# Mutating a minibinder against a HocA family protein

A tryptophan on a strand of the target, an Immunity 26/phosphotriesterase HocA family protein from Arthrobacter, marks one end of the binding site. The starting 78-residue minibinder lays its fourth helix against this ring and along a nearby target loop. All structures and binding outcomes here are computed, not measured.

Target sequence: MKDGDVFKIPLGDGRAAVGQVVSSYLSAYYVVIFDFVASEEEVPSLVTEALQSEPLFAGLSRDALFRPGRWQVLENRTVDSRKYLPAYKVGWQVPGEYMVVDFSGERMRPATELEKEILPNRTTLSAAIFEDAVRAHVGLEPWKEFFDELRVGDSVKSADLFDA

Starting binder: MFDILERFMEDEGVDDPELRKIFKEIKRIVLEMIAAGASPEEIIERLLELFDKYEDNYKALKYIQLLIDIIPVEEKLQ

Structure prediction before any mutation:
């Protein structure tokens, strides 16, 4: 898996969604999944349309479904990592102390009080959880409350905190 | 010992004894490796293996990632 790889996500009903690899971290991939569904057979010809759709979910995914070829890579397209890659907070031994880290963890500094409140912890989830969230989004499964954590939101990005 | 880990365990595992048992086992593995002098890289590699063991348990995955993130911060600040 490489940055920019576009892949299809089978839904189990002959349709598929589309995701793209933005970056990687410790054998996990930061993926974005678009609000786009088509028949599995048509998806390879609809990549441009999928990538123009609104981002639906994003986060770090383990690679378990990439290796068996379930999330099949279709092609590679340029992706703007600054648009997606979050910054995180990391807890410390002393209660109430946090560091801010960029996506790769290479740059870090003490968190301000506001950053302690608004920044997320890094989370890495299985590919199956992302797949379940897509199926729930299109009505094939019940929505679970924790799928809301996968939604692309107003998260603070690494670029906002470290590239200014 | 790590406040964020203890708060996570309390918040997420209060009504789930099996989950608390999982958290305690993961913590025990890391503490034993630290006591044995394992390098940060060795500890992270072990934690990455645990992702596969608990792939269906999103709270266990979150706990593992909290541990992974703490290790580089500890090393850099020392």
């Amino acid at each position: 898996m490489k940055d920019g790889d576009v892949f299809k996500i089978p839904l189990g009903d002959g349709r598929a969604a589309v995701g793209q690899v933005v970056s990687s971290y410790l054998s996990a991939y930061y993926v974005v999944i678009f609000d786009f569904v088509a028949s599995e057979e048509e998806v390879p010809s609809l990549v441009t349309e999928a990538l123009q759709s609104e981002p639906l979910f994003a986060g770090l995914s383990r690679d378990a479904l990439f290796r068996p070829g379930r999330w099949q890579v279709l092609e590679n397209r340029t992706v703007d990592s600054r648009k997606y890659l979050p910054a995180y907070k990391v807890g410390w031994q002393v209660p109430g102390e946090y560091m801010v880290v960029d996506f790769s963890g290479e740059r870090m500094r003490p968190a301000t009080e506001l950053e302690k409140e608004i920044l997320p912890n890094r989370t890495t989830l299985s590919a199956a959880i992302f797949e379940d969230a897509v199926r729930a989004h299109v009505g094939l499964e019940p929505w679970k409350e924790f799928f809301d954590e996968l939604r692309v939101g107003d998260s603070v990005k690494s670029a906002d905190l470290f590239d200014a | 010992m790590f406040d964020i880990l203890e708060r996570f365990m309390e918040d997420e595992g209060v009504d789930d004894p099996e989950l608390r048992k999982i958290f305690k086992e993961i913590k025990r593995i890391v503490l034993e490796m630290i006591a044995a002098g394992a390098s940060p890289e060795e500890i992270i590699e072990r934690l990455l293996e645990l992702f596969d063991k608990y792939e269906d348990n999103y709270k266990a995955l979150k706990y593992i990632q909290l541990l992974i993130d703490i290790i580089p911060v500890e090393e850099k600040l020392q």

Each variant is made from, and compared with, the baseline: the best design so far.

## L66Q

Binder Leu66, in helix 4, rests against target Asn121. Does L66Q leave the target bound more firmly?

Result: Yes, predicted binding is firmer, and L66Q enters the baseline. Gln66 keeps the contact and adds a hydrogen bond to Asn121, whose polar side chain probably suits an amide better than a hydrocarbon.

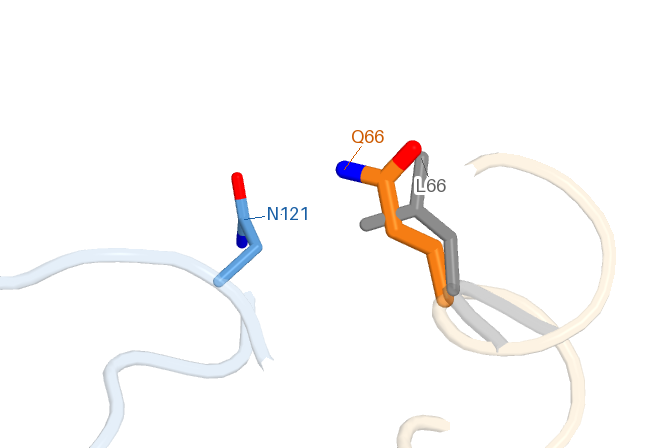
L66Q beside target Asn121, with the old side chain gray, the new one orange and the target blue. Each close-up shows one of several predicted models, with close polar atoms joined by dashes; the discussion ignores those that don't recur across predictions.

## L61Q

Binder Leu61, in helix 4, lies against target Leu125. How does L61Q affect affinity?

Result: Predicted affinity falls sharply, so Leu61 stays. Gln61 still meets Leu125 and hydrogen-bonds to the target's Ser126 backbone, while binder Gln66 loses its hydrogen bond. Burying an amide beside leucine probably costs more than the new bond repays.

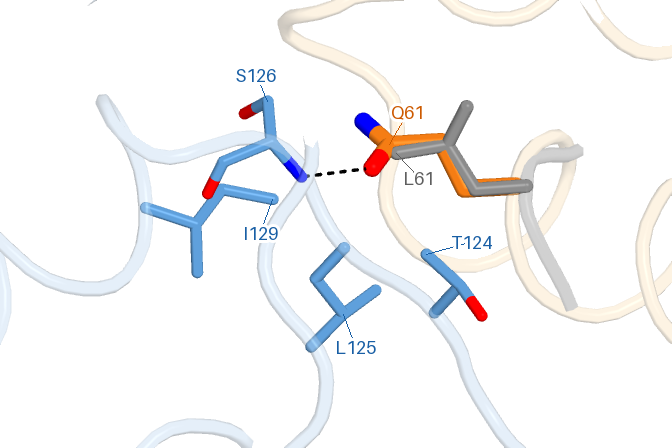
L61Q with target Thr124, Leu125, Ser126 and Ile129.

## Y58F, L61Q and Q65S

In binder helix 4, Tyr58 touches target Phe146 and Leu61 touches target Leu125. Binder Gln65 contacts target Arg122 and Thr123 and hydrogen-bonds to Thr124. Does this triple variant bind less well than the baseline?

Result: Yes, it is predicted to bind less well and is set aside. Phe58 adds contacts with target Leu125, Ile129 and Glu149, and Ser65 bonds to the Thr124 backbone, but binder Asp52 loses its salt bridge to target Arg62. The drop is smaller than with L61Q alone, suggesting that the other two mutations together partly compensate.

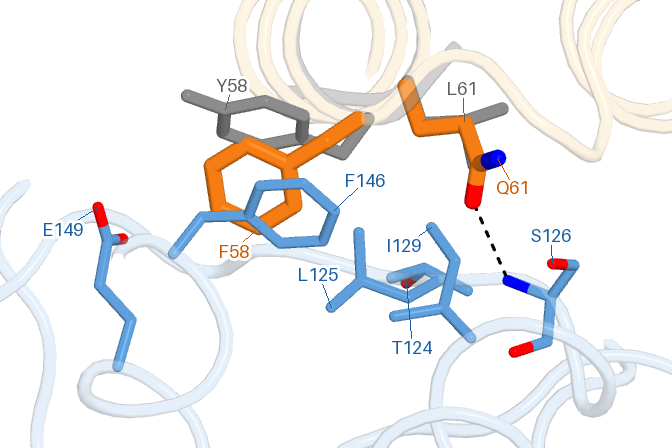
Y58F and L61Q with target Leu125, Ser126, Ile129, Phe146 and Glu149.

## E55S, Y58F and Q65F

Binder loop residue Glu55 makes a salt bridge with target Arg67 and a backbone hydrogen bond to target Ser126. Binder Tyr58 and Gln65 meet target Phe146 and Arg122 to Thr124, respectively. Do these mutations raise, lower or preserve binding?

Result: They greatly lower predicted binding and are discarded. The binder cannot be placed reliably, so its contacts offer no explanation. Losing the salt bridge or crowding the target loop with Phe65 might contribute.

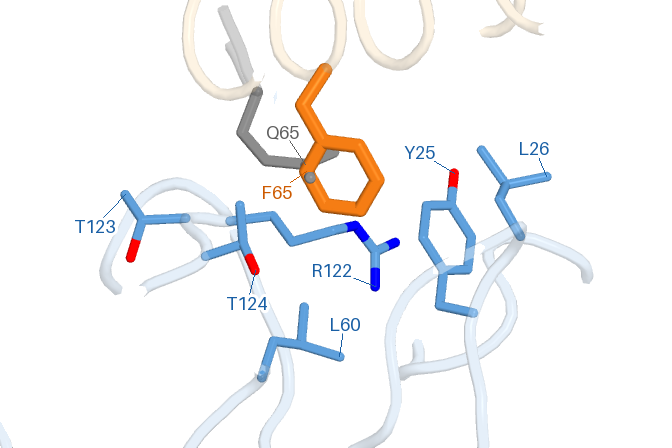
Q65F with target Tyr25, Leu26, Leu60 and Arg122 to Thr124.

## D11Q, Y58W and Q65E

Binder loop residue Asp11 has no lasting target contact, while Tyr58 meets target Phe146 and Gln65 bonds to target Thr124. If you are deciding whether to order this variant, should you expect better or worse binding?

Result: Predicted binding is much worse, and the baseline stands. No dependable bound arrangement emerges. A larger ring at 58 or a partly buried charge at 65 could be responsible, but neither is tested alone.

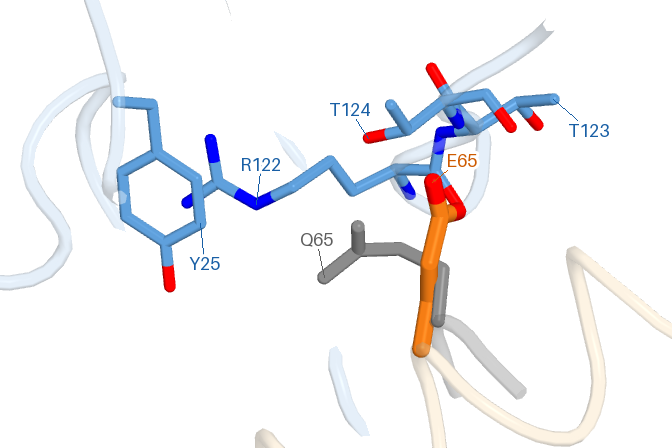
Q65E, overlaid on the earlier design's pose, with target Tyr25 and Arg122 to Thr124.

## R7S

Binder Arg7, in helix 1, only grazes target Glu97. Should R7S be avoided?

Result: Not necessarily; it is predicted to be about neutral, though it is not adopted. Ser7 brushes target Val94, apparently trading one marginal contact for another.

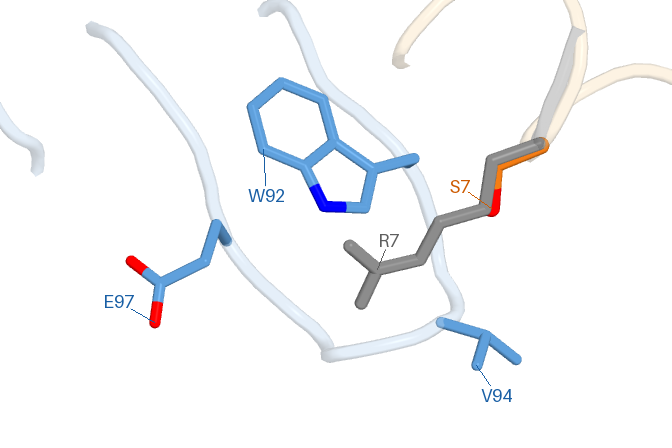
R7S with target Trp92, Val94 and Glu97.

## R7F

R7F replaces the same binder arginine, at the edge of target Glu97, with an aromatic ring. Is the target held more firmly?

Result: No, the modelled hold is weaker, and Arg7 stays. Phe7 settles against target Trp92, but binder Phe8 loses its contact with that ring and binder Gln66 loses its hydrogen bond. Despite contacts gained elsewhere, the new phenylalanine may mainly displace its neighbor.

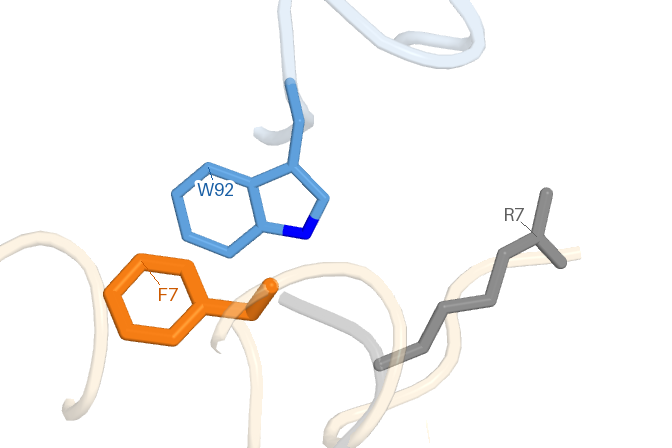
R7F beside target Trp92, with the old binder overlaid on the new pose.

## E6K, Q65S and L67V

Binder Glu6 (helix 1) and Leu67 (helix 4) make no consistent target contact, while Gln65 lies along target Arg122 to Thr124. What do these mutations do to affinity?

Result: Predicted affinity increases, and all three join the baseline. Ser65 touches target Thr123 and hydrogen-bonds to the Thr124 backbone. Binder Tyr58 gains contacts with target Leu125 and Glu149, although binder Gln66 loses its hydrogen bond. The smaller serine may let the helix sit closer, but the three contributions cannot be separated.

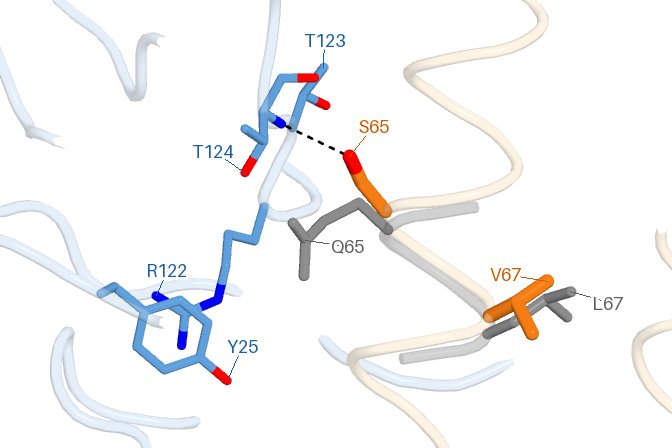
Q65S and L67V with target Tyr25 and Arg122 to Thr124.

## R20K

Binder Arg20, in helix 2, has no regular partner on the target. Does the R20K variant bind less well?

Result: No, it is predicted to bind about as well, and Arg20 remains. Lysine keeps the charge and also stays off the interface, which probably explains the tie.

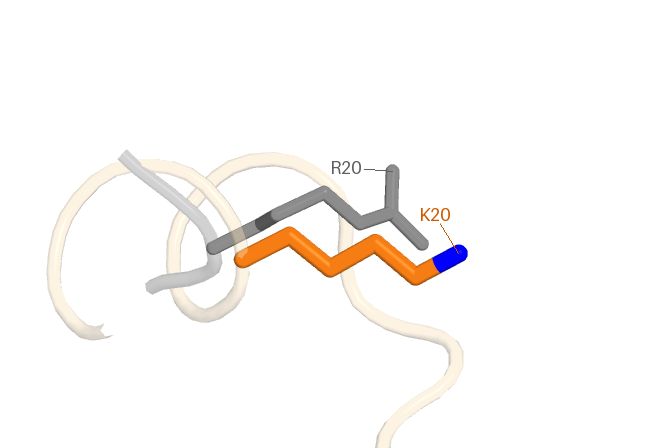
R20K, with no target residue near enough to draw.

## Q66M

Binder Gln66 still rests against target Asn121. Does Q66M raise, lower or preserve binding?

Result: It lowers predicted binding steeply, so Gln66 stays. The binder docks differently, with Met66 just brushing target Ser126 and Ala128. A polar side chain seems preferable beside Asn121, though that hardly explains the shift, since the original leucine also sits there.

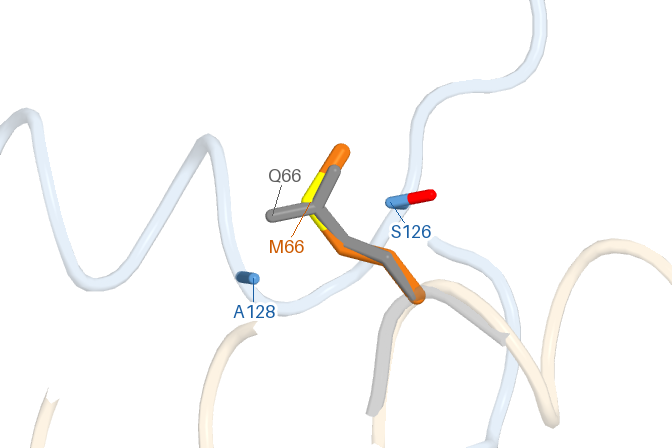
Q66M with target Ser126 and Ala128, the old binder overlaid on the new pose.

## I70V

Binder Ile70, in helix 4, lightly touches target Val90. Would ordering I70V get you a better or a worse binder?

Result: Neither; expected binding is about the same, and Ile70 is kept. Val70 makes the same glancing contact, so the missing methyl group probably contributes little.

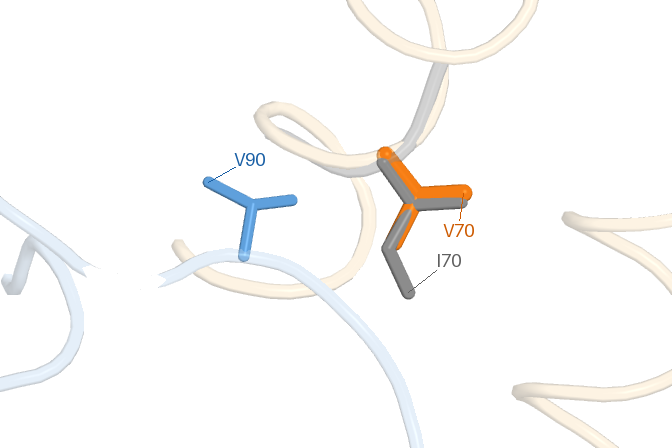
I70V beside target Val90.

## R7S, D11N and Y58F

Binder Arg7 now skims target Val94 and Pro95, and binder Asp11 has no stable target partner. Binder Tyr58 contacts target Leu125, Phe146 and Glu149, hydrogen-bonding to the last. Should this combination be avoided?

Result: Not necessarily; computed binding is roughly unchanged, and the baseline stands. Ser7 and Asn11 only graze the target. Phe58 keeps the ring's contacts without the hydrogen bond, suggesting that the ring matters more than the hydroxyl.

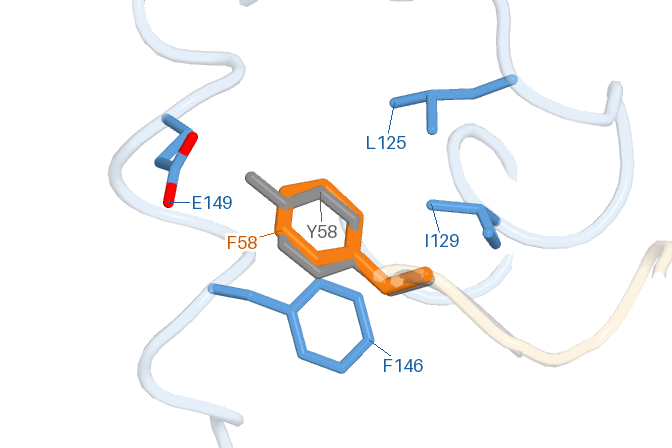
Y58F with target Leu125, Ile129, Phe146 and Glu149.

## D11N, Y58F and S65Q

Binder Asp11 and Tyr58 start as just described, while binder Ser65 touches target Thr123 and bonds to the Thr124 backbone. Does mutating all three leave the target bound more firmly?

Result: No, predicted binding is less firm, and the variant is dropped. Gln65 contacts target Arg122 and bonds to Thr124, but binder Glu55 loses its bond to target Ser126, and binder Lys62 leaves target Thr123. Because D11N and Y58F are tolerated alongside R7S, the longer side chain at 65 is the likeliest cause.

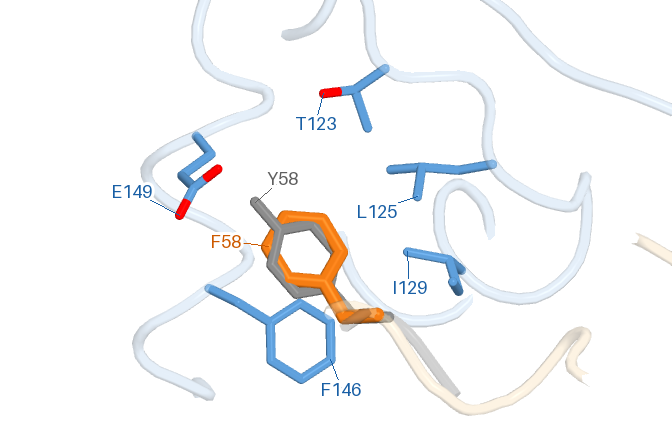
Y58F with target Thr123, Leu125, Ile129, Phe146 and Glu149.

## D11H

Binder Asp11 sits in a loop without a persistent target contact. How does D11H affect affinity?

Result: Predicted affinity shows no discernible change, and Asp11 stays. His11 finds no lasting partner either, so this position probably matters little to the interface.

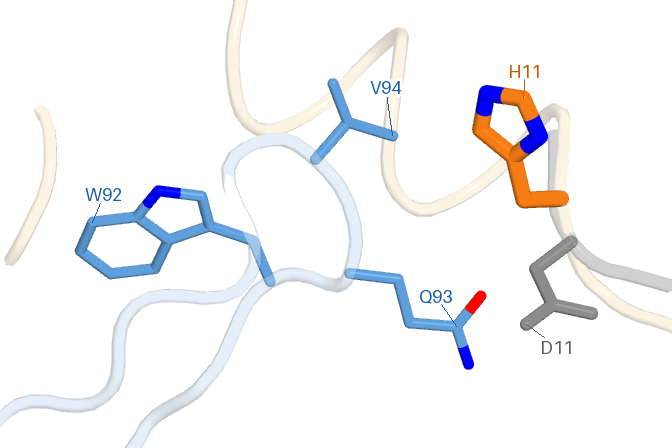
D11H with target Trp92, Gln93 and Val94.

## I44F, Q66L and D69H

Binder Ile44, in helix 3, grazes target Leu26. In binder helix 4, Gln66 meets target Asn121, and Asp69 contacts target Val90 and forms a salt bridge with target Arg122. Does this variant bind less well?

Result: Yes, it is predicted to bind far less well and is discarded. The binder repositions: Phe44 meets target Tyr25, Leu60 and Arg122 to Thr124, while Leu66 and His69 move to target Phe146. The lost salt bridge and the added ring may both encourage this, but no mutation is isolated.

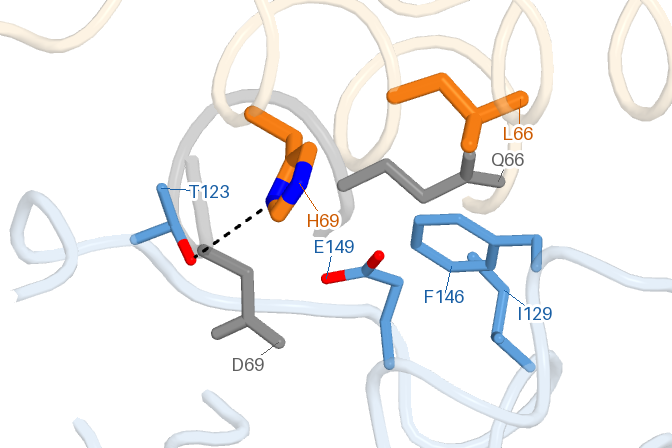
D69H and Q66L with target Thr123, Ile129, Phe146 and Glu149, the old binder overlaid on the new pose.

## What this target wants

The best design carries E6K, Q65S, L66Q and L67V. It is predicted to bind far better than the start, with a confidently modelled interface.

Final binder: MFDILKRFMEDEGVDDPELRKIFKEIKRIVLEMIAAGASPEEIIERLLELFDKYEDNYKALKYISQVIDIIPVEEKLQ

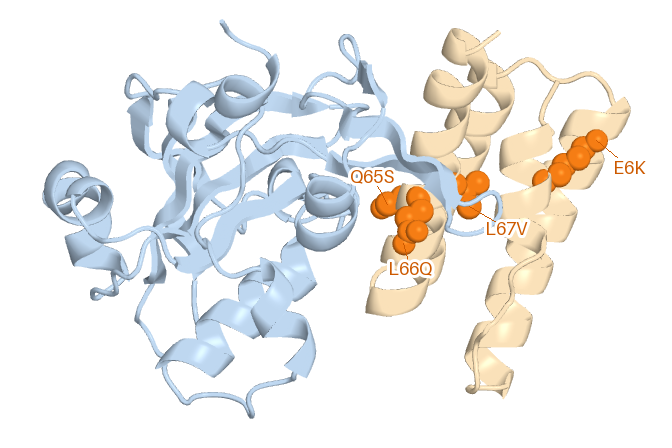
The final complex, with the target pale blue, the binder pale orange and the mutated side chains as orange spheres.

The predictions favor a helix fitted along the target loop from Asn121 to Ser126. On the binder, that means an aromatic ring at 58 against target Phe146, a hydrophobic leucine at 61 against target Leu125, probably a small polar serine at 65, and glutamine at 66 beside target Asn121.

Other modelled contacts look worth keeping, though none is tested alone. Binder Asp52, Lys62 and Asp69 form salt bridges with target Arg62, Glu149 and Arg122, respectively. Binder Phe8 covers target Trp92, binder Phe51 meets target Arg62 and Thr124, and binder Val73, Lys76 and Leu77 gather around target Met108.

The predictions disfavor glutamine at binder position 61, methionine at 66 and phenylalanine at 7, along with the tested combinations that put a larger or charged residue at 65 or remove Asp69. The mutations tried singly at 11, 20 and 70 offer no predicted gain.